The target is a polymer-forming cytoskeletal protein from an unclassified Syntrophorhabdus, and the chain used here may be only one of its domains. The binder is a minibinder of 63 residues. Nothing here has been tested at the bench: the structures, and every effect on binding, are a model's predictions.

Target sequence: MAYVASNASSKDEKAGTVFAGDLEVQGTVKFKSSLMIEGVFSGEIISEGVLTVGPSAKVTATIRTKTLVSRGEINGDVYADEQVVLEETAVHNGNITSPGIVIERGSTFNGSCSMKRANAGNTGSF
Starting design: PIYILVEEIGNRYYIRMEDPEPPEVNFDPQWLLDVARRVPDGDAIDVLVNGQPVRLRVRRRPQ

In the computed complex, the binder lays strands 2 and 3 and the start of helix 1 against the target. Strand 2 pairs with a target strand: the backbones of binder Tyr13 and Ile15 hydrogen-bond with those of target Ile103 and Ile101. Next to this pairing the target is charged. Binder Glu8 forms a salt bridge with target Arg105, and binder Arg12 forms salt bridges with target Glu87 and Glu104. The other side is greasier. Binder Phe27, on strand 3, packs against target Cys113 and Met115, while Pro29 and Leu33, on helix 1, cover target Ile103, with Pro29 also reaching Phe109 and Cys113. Each candidate below is made from the best design so far and compared with it.

## Candidate 1: V25M

Val25 sits on binder strand 3, where it only grazes target Cys113 and Ser114. The substitution swaps it for a longer, still hydrophobic side chain.

Binding with V25M is predicted to hold, and the best design so far stays as it is. Met25 grazes the same two target residues. Nearby, binder Glu24 no longer packs against target Ser114, at no visible cost. The likely reason is that one hydrophobic side chain replaces another where contact is light.

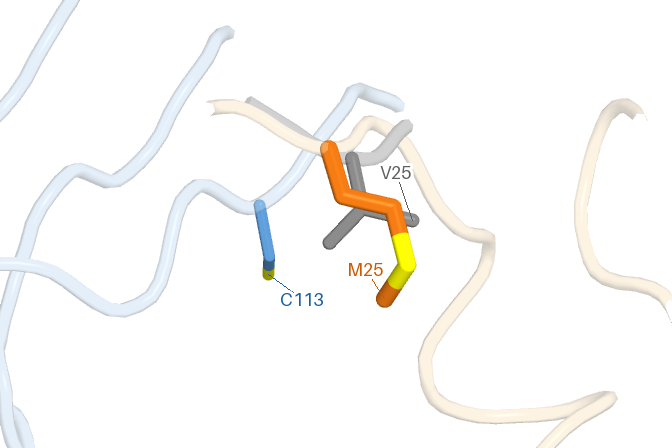
V25M beside target Cys113, with the old side chain gray, the new one orange and the target blue. These views use one predicted model apiece and draw its polar contacts as dashes; the text counts only contacts that most of the models share.

## Candidate 2: E8D + F27M

Two substitutions arrive together. Glu8, on strand 1, holds the salt bridge with target Arg105. Phe27, on strand 3, packs on target Cys113 and Met115. Aspartate keeps the charge on a shorter side chain; methionine keeps the grease but loses the ring.

What E8D + F27M does to binding, by prediction, is weaken it, so the best design so far stands. The model finds no dependable placement, and the new contacts are unknown. Loss of the aromatic ring at 27 may contribute, but the pair cannot be split.

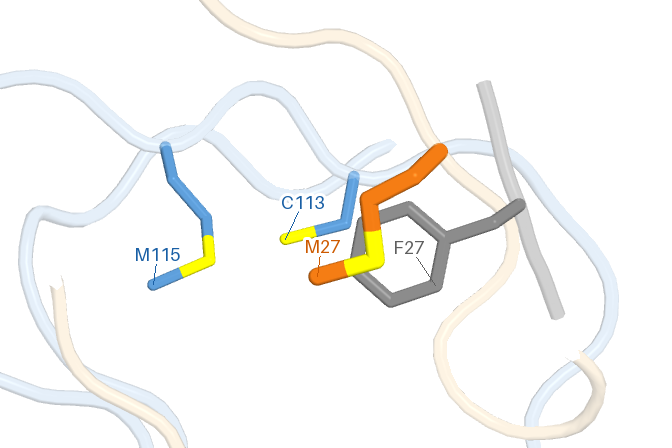
F27M beside target Cys113 and Met115.

## Candidate 3: N26S + L33F

Asn26, on strand 3, lightly brushes target Cys113. Leu33, on helix 1, packs on target Ile103. The candidate puts a small hydroxyl at 26 and a bulkier aromatic ring at 33.

All told, the N26S + L33F variant is predicted to bind the target more weakly, and it is set aside. Yet Ser26 gains a hydrogen bond to target Ser114, and Phe33 still packs on Ile103. The listed contacts therefore do not explain the loss; the extra bulk at 33 is one possible cause.

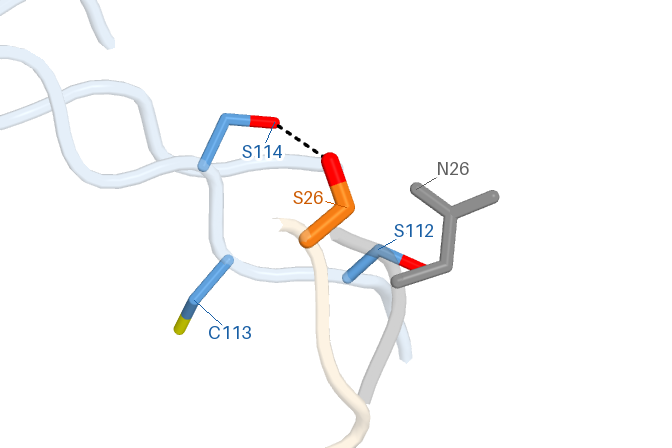
N26S beside target Ser112, Cys113 and Ser114.

## Candidate 4: F27N + D28G

Phe27 is again the strand 3 residue packed on target Cys113 and Met115. Its neighbor Asp28, in the loop before helix 1, only skims target Phe109 and Gly111. Asparagine is smaller and polar; glycine has no side chain at all.

Binding with F27N + D28G is predicted to worsen by a wide margin, and the best design so far is kept. No trustworthy pose emerges. Putting a polar side chain where a greasy ring packed is the probable problem, though D28G may share the blame.

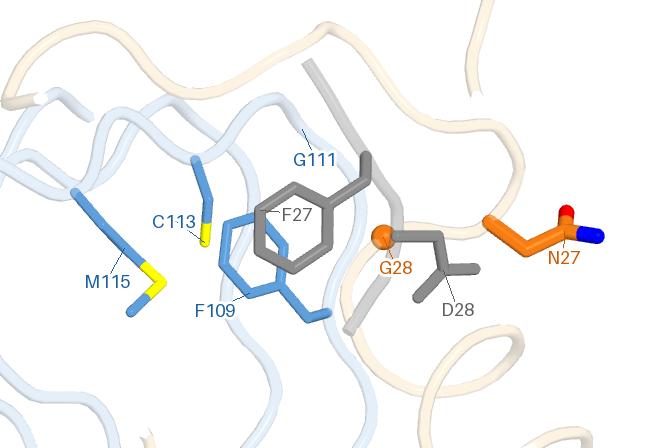
F27N and D28G, laid onto the earlier design's pose, near target Phe109, Gly111, Cys113 and Met115.

## Candidate 5: R12P + P29N

Arg12, on strand 2, forms salt bridges with target Glu87 and Glu104 and packs on Val102 and Glu104. Pro29, at the start of helix 1, packs on target Ile103, Phe109 and Cys113. The candidate places proline at 12 and polar asparagine at 29.

What R12P + P29N does to binding is, in the model, weaken it severely. The best design so far does not change. The variant has no reliable pose to read. Asparagine is likely a poor match for the mostly hydrophobic surface that Pro29 covers, but the share owed to each substitution is unknown.

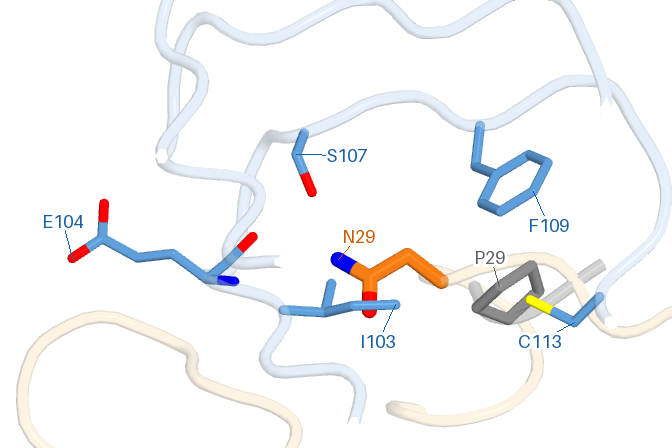
P29N, laid onto the earlier design's pose, near target Ile103, Glu104, Ser107, Phe109 and Cys113.

## Candidate 6: R12H + Y13I

Both substitutions fall on strand 2. Arg12 has the salt bridges with target Glu87 and Glu104. Tyr13 pairs its backbone with target Ile103, and its side chain hydrogen-bonds to and packs on target Arg105. Histidine is shorter than arginine; isoleucine has neither ring nor hydroxyl.

All told, the R12H + Y13I variant is predicted to bind the target far more weakly, and it goes no further. Its placement is too uncertain to give contacts. Isoleucine cannot replace tyrosine's polar contact with Arg105, which may be part of the loss.

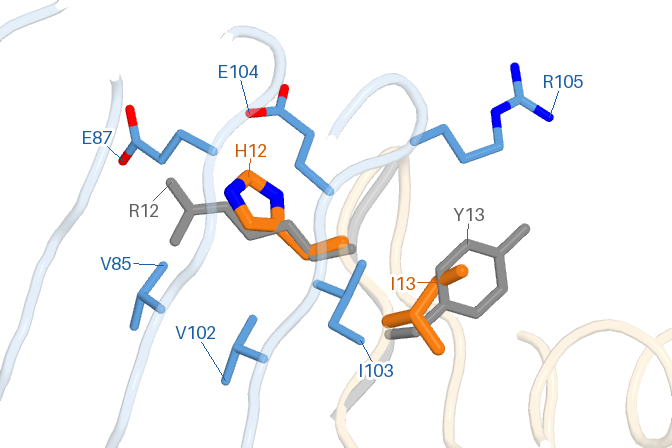
R12H and Y13I near target Val85, Glu87, Val102, Ile103, Glu104 and Arg105.

## Candidate 7: N26T

Position 26 returns, this time alone. Asn26 still does little more than brush target Cys113. Threonine is compact and carries a hydroxyl.

Binding with N26T is predicted to improve, and this variant becomes the best design so far. Thr26 hydrogen-bonds to target Ser114, and binder Glu24 now packs on target Lys116. A small polar side chain probably suits the serine. Ser26 made the same bond in a weaker candidate, which casts more suspicion on its partner, L33F.

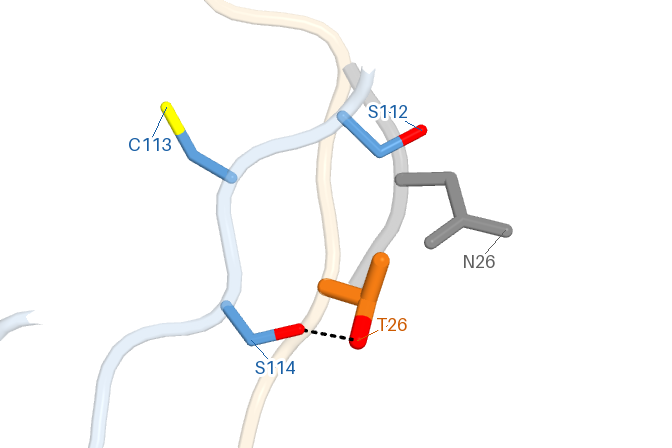
N26T beside target Ser112, Cys113 and Ser114.

## Candidate 8: R16Q + F27Y

Arg16, on strand 2, lightly touches target Pro99 and Met115. Phe27 packs on Cys113 and Met115 and pairs its backbone with that of Cys113. Glutamine removes a charge; tyrosine adds a hydroxyl to the ring.

What R16Q + F27Y does to binding is, by prediction, leave it as is, so the best design so far stays. Tyr27 repeats all of Phe27's contacts, and Gln16 remains at the margin, now also grazing Gly100. Elsewhere, binder Ile4 gains packing on Met115 while Ile15 loses packing on Ile101. Keeping an aromatic ring at 27 likely preserves the fit.

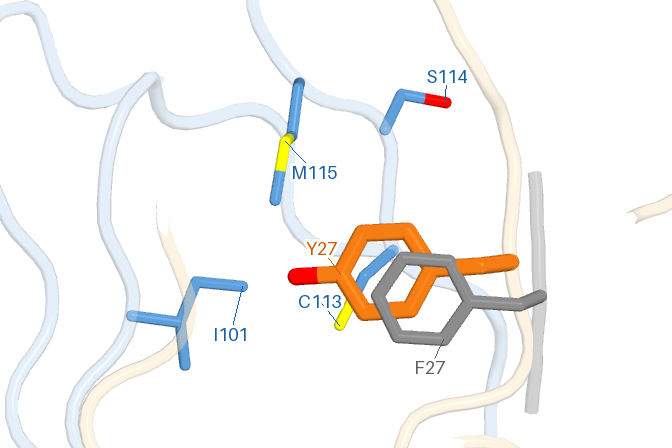
F27Y near target Ile101, Cys113, Ser114 and Met115.

## Candidate 9: P20R + P22K

Both prolines lie in the loop between strands 2 and 3, near target Arg117. The backbone of Pro20 hydrogen-bonds to Arg117, and Pro22 packs on it. The candidate makes both positions positively charged.

All told, the P20R + P22K variant is predicted to bind the target no differently, and it is not carried forward. Arg20 merely grazes Arg117, and Lys22 has no lasting contact. Long, charged side chains can probably point into water at this edge, which would explain why the lost contacts cost so little.

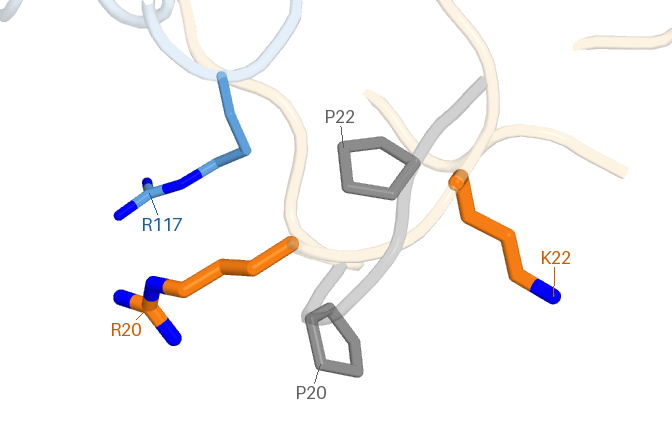
P20R and P22K near target Arg117.

## Candidate 10: R12I + E24R

Arg12 keeps its salt bridges with target Glu87 and Glu104. Glu24, on strand 3, hydrogen-bonds to target Ser114 and forms a salt bridge with Lys116. One substitution removes a positive charge, and the other turns a negative charge positive.

Binding with R12I + E24R is predicted to worsen greatly, and the best design so far is retained. No pose is firm enough to describe. Arginine at 24 would bring a positive charge toward Lys116, a plausible source of trouble, although the two substitutions are not separated.

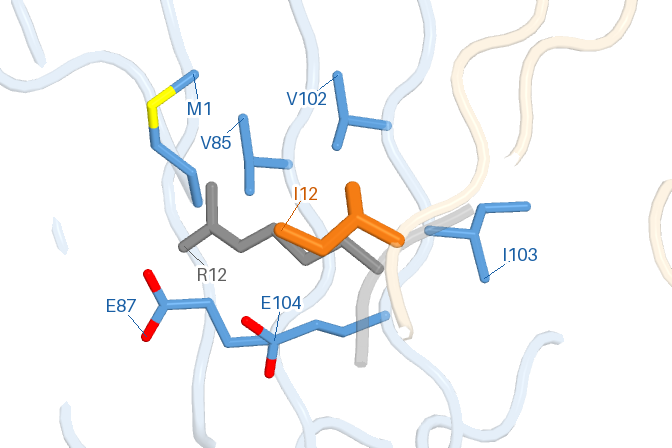
R12I near target Met1, Val85, Glu87, Val102, Ile103 and Glu104.

## Candidate 11: F27Y + P29Y

Phe27 packs on target Cys113 and Met115; Pro29 packs on Ile103, Phe109 and Cys113. Both become tyrosine, a small change at 27 and a large gain in size at 29.

What F27Y + P29Y does to binding is, in the model, weaken it drastically. The best design so far remains. The new contacts cannot be read with confidence. Since F27Y is tolerated alongside R16Q, the bulk of Tyr29 is the likelier burden, though P29Y is not tested alone.

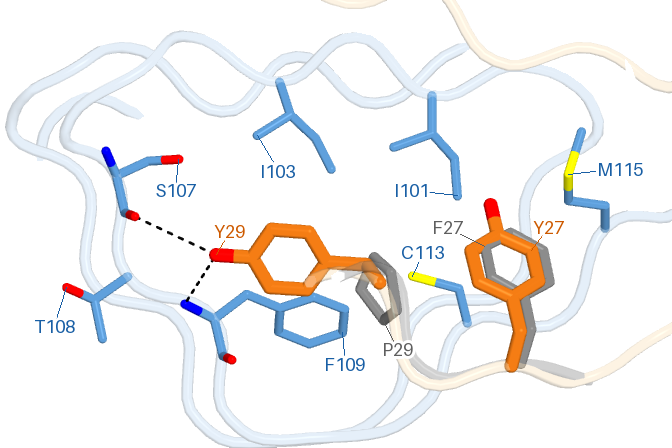
F27Y and P29Y near target Ile101, Ile103, Ser107, Thr108, Phe109, Cys113 and Met115.

## Candidate 12: M17L + P20E

Met17, on strand 2, packs on target Met115 and Lys116. Pro20, in the following loop, hydrogen-bonds to target Arg117 through its backbone. Leucine is a modest hydrophobic swap; glutamate brings a negative charge.

All told, the M17L + P20E variant is predicted to bind the target more strongly, and it becomes the best design so far. Leu17 keeps both packing contacts. Glu20 only skims Arg117, though its opposite charge may help at a distance. The side chain of binder Gln30 also gains a hydrogen bond to the backbone of target Phe109. The credit belongs to the pair.

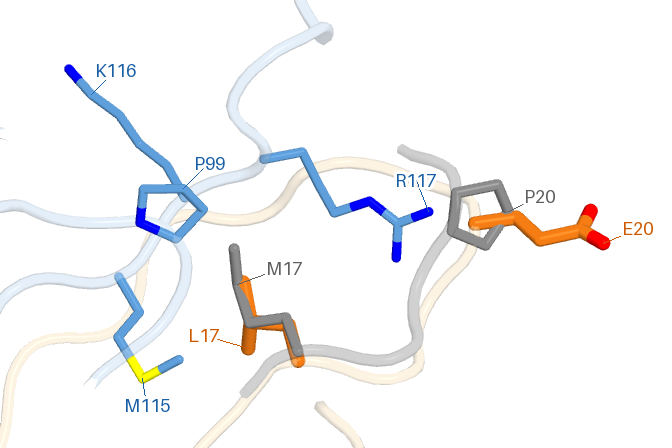
M17L and P20E near target Pro99, Met115, Lys116 and Arg117.

## Candidate 13: N11R + D19N

Asn11, in the loop before strand 2, hydrogen-bonds to target Glu104, packs on Glu104 and Arg105, and pairs its backbone with that of Arg105. Asp19, in the loop after strand 2, grazes target Arg117.

Binding with N11R + D19N is predicted to hold, and neither substitution is carried forward. Arg11 gains a salt bridge with target Glu88 and a side-chain hydrogen bond to the backbone of Arg105, but it gives up Glu104 and sits close to Arg105's like charge. These effects may cancel. Asn19 gains a backbone hydrogen bond to Arg117.

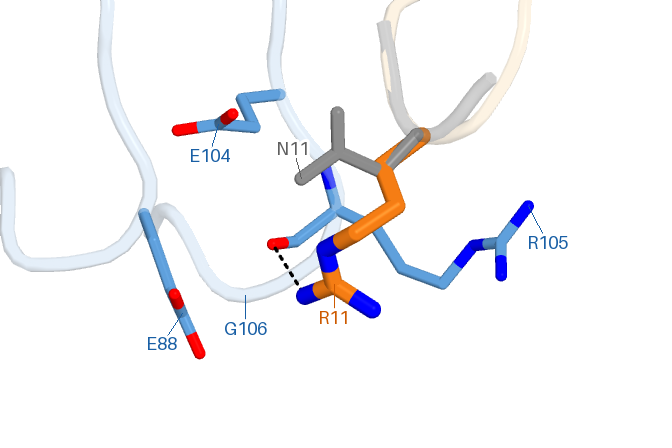
N11R near target Glu88, Glu104, Arg105 and Gly106.

## Candidate 14: Y13H

Tyr13, on strand 2, pairs its backbone with target Ile103 while its side chain hydrogen-bonds to and packs on Arg105. Histidine is a smaller ring, and here it arrives alone.

What Y13H does to binding, by prediction, is weaken it, and Tyr13 stays in the best design so far. The backbone pairing survives, and the His13 side chain hydrogen-bonds to the backbone of Ile103. Contact with Arg105 disappears, as does binder Asn11's hydrogen bond to Glu104. The smaller ring probably cannot make up for those losses.

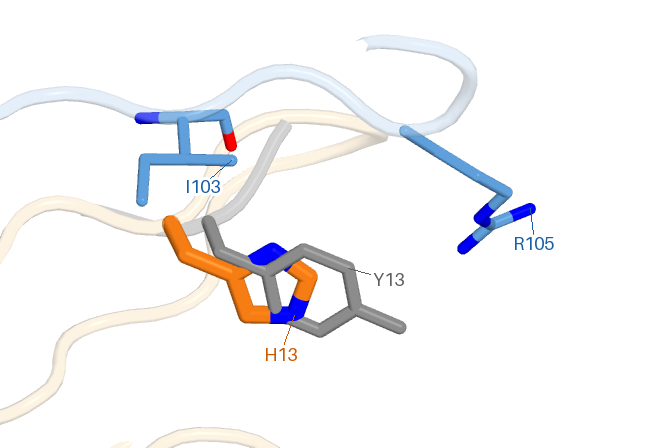
Y13H near target Ile103 and Arg105.

## Candidate 15: D19N + Q30N

Asp19 skims target Arg117 from its loop. Gln30, on helix 1, hydrogen-bonds through its side chain to the backbone of target Phe109. Asparagine at 19 removes a charge; at 30 it shortens the side chain but keeps the amide.

All told, the D19N + Q30N variant is predicted to bind the target more strongly, and it becomes the best design so far. Asn19 still only skims Arg117, and Asn30 makes the same hydrogen bond as Gln30. The contacts thus do not account for the gain, nor show which substitution brings it.

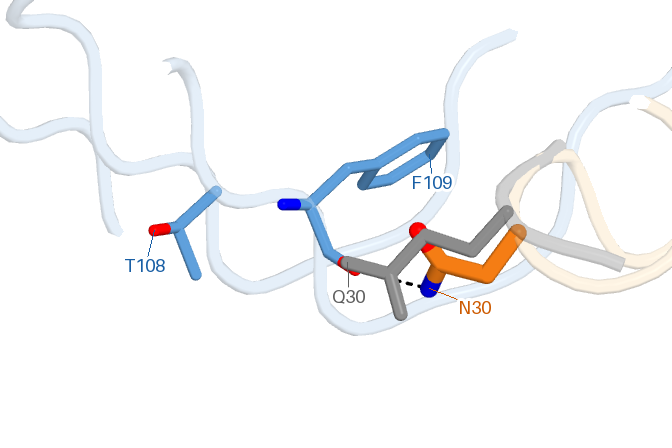
Q30N near target Thr108 and Phe109.

## Candidate 16: R12D

Arg12 is still the strand 2 residue that bridges target Glu87 and Glu104 and packs on Val102 and Glu104. Aspartate, tried alone, reverses its charge.

Binding with R12D is predicted to worsen sharply, so Arg12 stays. Asp12 loses both salt bridges and the packing, and lies close to Glu104, which has the same charge. Repulsion between the two acids is the likely reason.

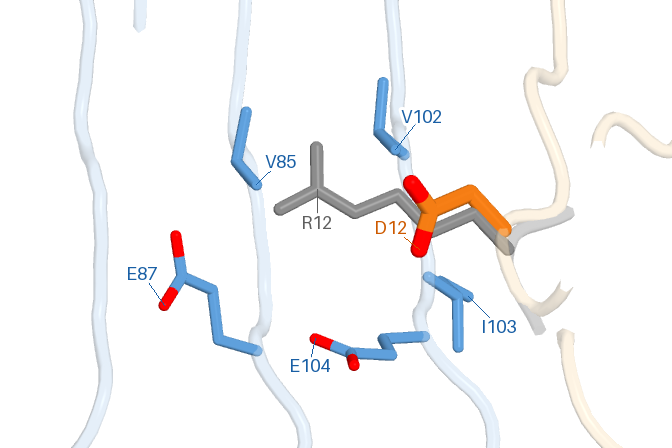
R12D near target Val85, Glu87, Val102, Ile103 and Glu104.

## Candidate 17: N11S + R12L

Asn11 hydrogen-bonds to and packs on target Glu104, and pairs its backbone with Arg105. Arg12 has its two salt bridges and its packing on Val102 and Glu104. Serine is a smaller polar residue; leucine is hydrophobic and uncharged.

What N11S + R12L does to binding is, by prediction, leave it as is, and the best design so far does not change. Ser11 keeps Asn11's contacts and adds packing on Arg105. Leu12 loses the salt bridges but still packs on Val102 and Glu104. That remaining hydrophobic contact may offset the lost charge pairs.

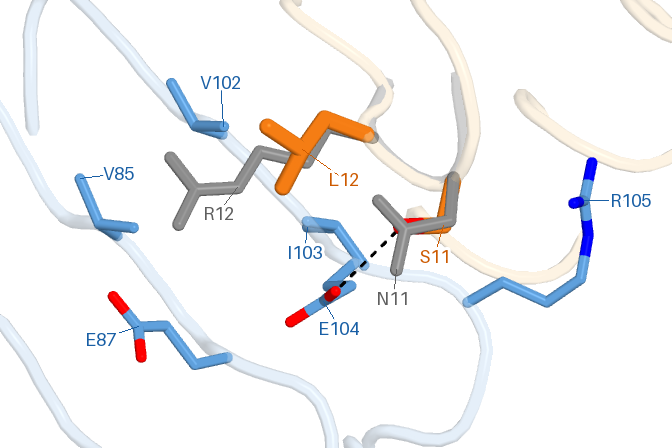
N11S and R12L near target Val85, Glu87, Val102, Ile103, Glu104 and Arg105.

## Candidate 18: N11R

Arginine returns at position 11, now by itself. The Asn11 it replaces contacts target Glu104 and pairs its backbone with Arg105.

All told, the N11R variant is predicted to bind the target no differently, and Asn11 stays for now. Arg11 again forms a salt bridge with Glu88 and hydrogen-bonds through its side chain to the backbone of Arg105, while crowding that residue's positive charge. As before, gain and cost seem to balance.

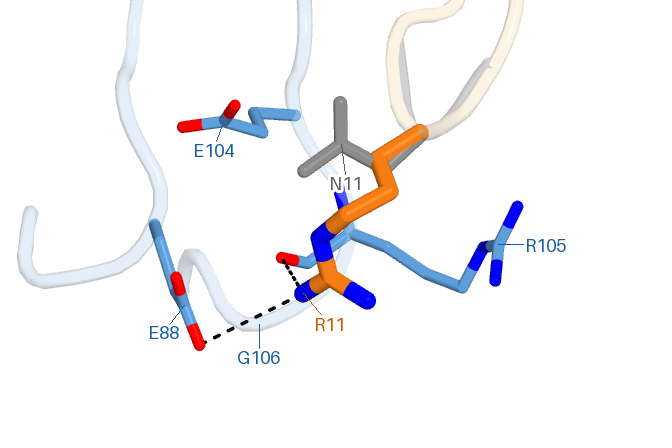
N11R near target Glu88, Glu104, Arg105 and Gly106.

## Candidate 19: N11R + P23V

Asn11 has the same contacts with target Glu104 and Arg105. Pro23, at the start of strand 3, barely meets target Met115. Valine there is hydrophobic like proline but leaves the backbone freer to pair.

Binding with N11R + P23V is predicted to improve, and the variant becomes the best design so far. Val23 pairs its backbone with that of target Arg117, and binder Asn19 gains a backbone hydrogen bond to the same residue. Pro22 loses its packing there. Arg11 keeps its contacts with Arg105 but not the salt bridge with Glu88. Because N11R alone changes nothing, the gain probably depends on P23V, which is not tried by itself.

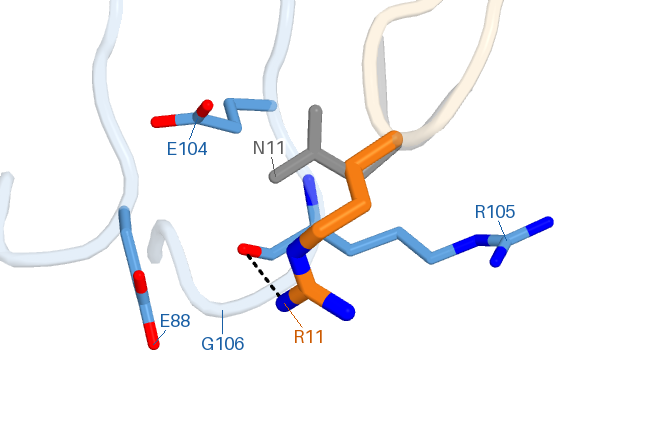
N11R near target Glu88, Glu104, Arg105 and Gly106.

## The final design

This last variant is the overall best, and it is predicted to bind far more strongly than the starting design. It carries N11R + M17L + D19N + P20E + P23V + N26T + Q30N.

Final design: PIYILVEEIGRRYYIRLENEEPVEVTFDPNWLLDVARRVPDGDAIDVLVNGQPVRLRVRRRPQ

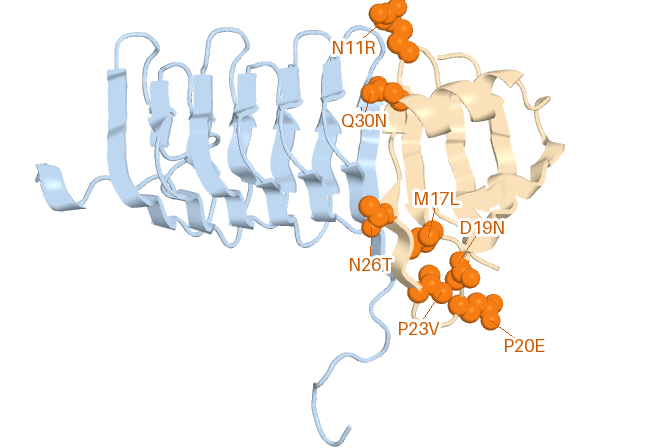
The whole final complex, with the target pale blue, the binder pale orange and the side chains that differ from the start shown as orange spheres.

## What this target wants from a binder

The predictions favor a strand that pairs with target Ile101 and Ile103, flanked by charges that answer the target's own. Position 12 faces Glu87 and Glu104: arginine suits it, leucine is tolerated alongside N11S, and aspartate should be avoided. Position 13 favors tyrosine over histidine. Glutamate at 8 and 24 complements Arg105 and Lys116; the candidates that alter either one fare worse, but always with a second substitution.

The greasy patch around Ile103, Phe109, Cys113 and Met115 calls for an aromatic ring at 27, either phenylalanine or tyrosine. Proline is the safest choice at 29, where both polar asparagine and bulky tyrosine appear in much weaker pairs. Leucine at 33 is also best kept, with less certainty.

At 26, a small hydroxyl side chain can meet Ser114, and threonine is the clearest single gain. An amide at 30 reaches the backbone of Phe109. Near Arg117, valine at 23 seems to help by extending the strand pairing, while glutamate at 20 and asparagine at 19 appear only in improved pairs whose credit remains shared. Position 11 is forgiving: asparagine, serine and arginine all serve.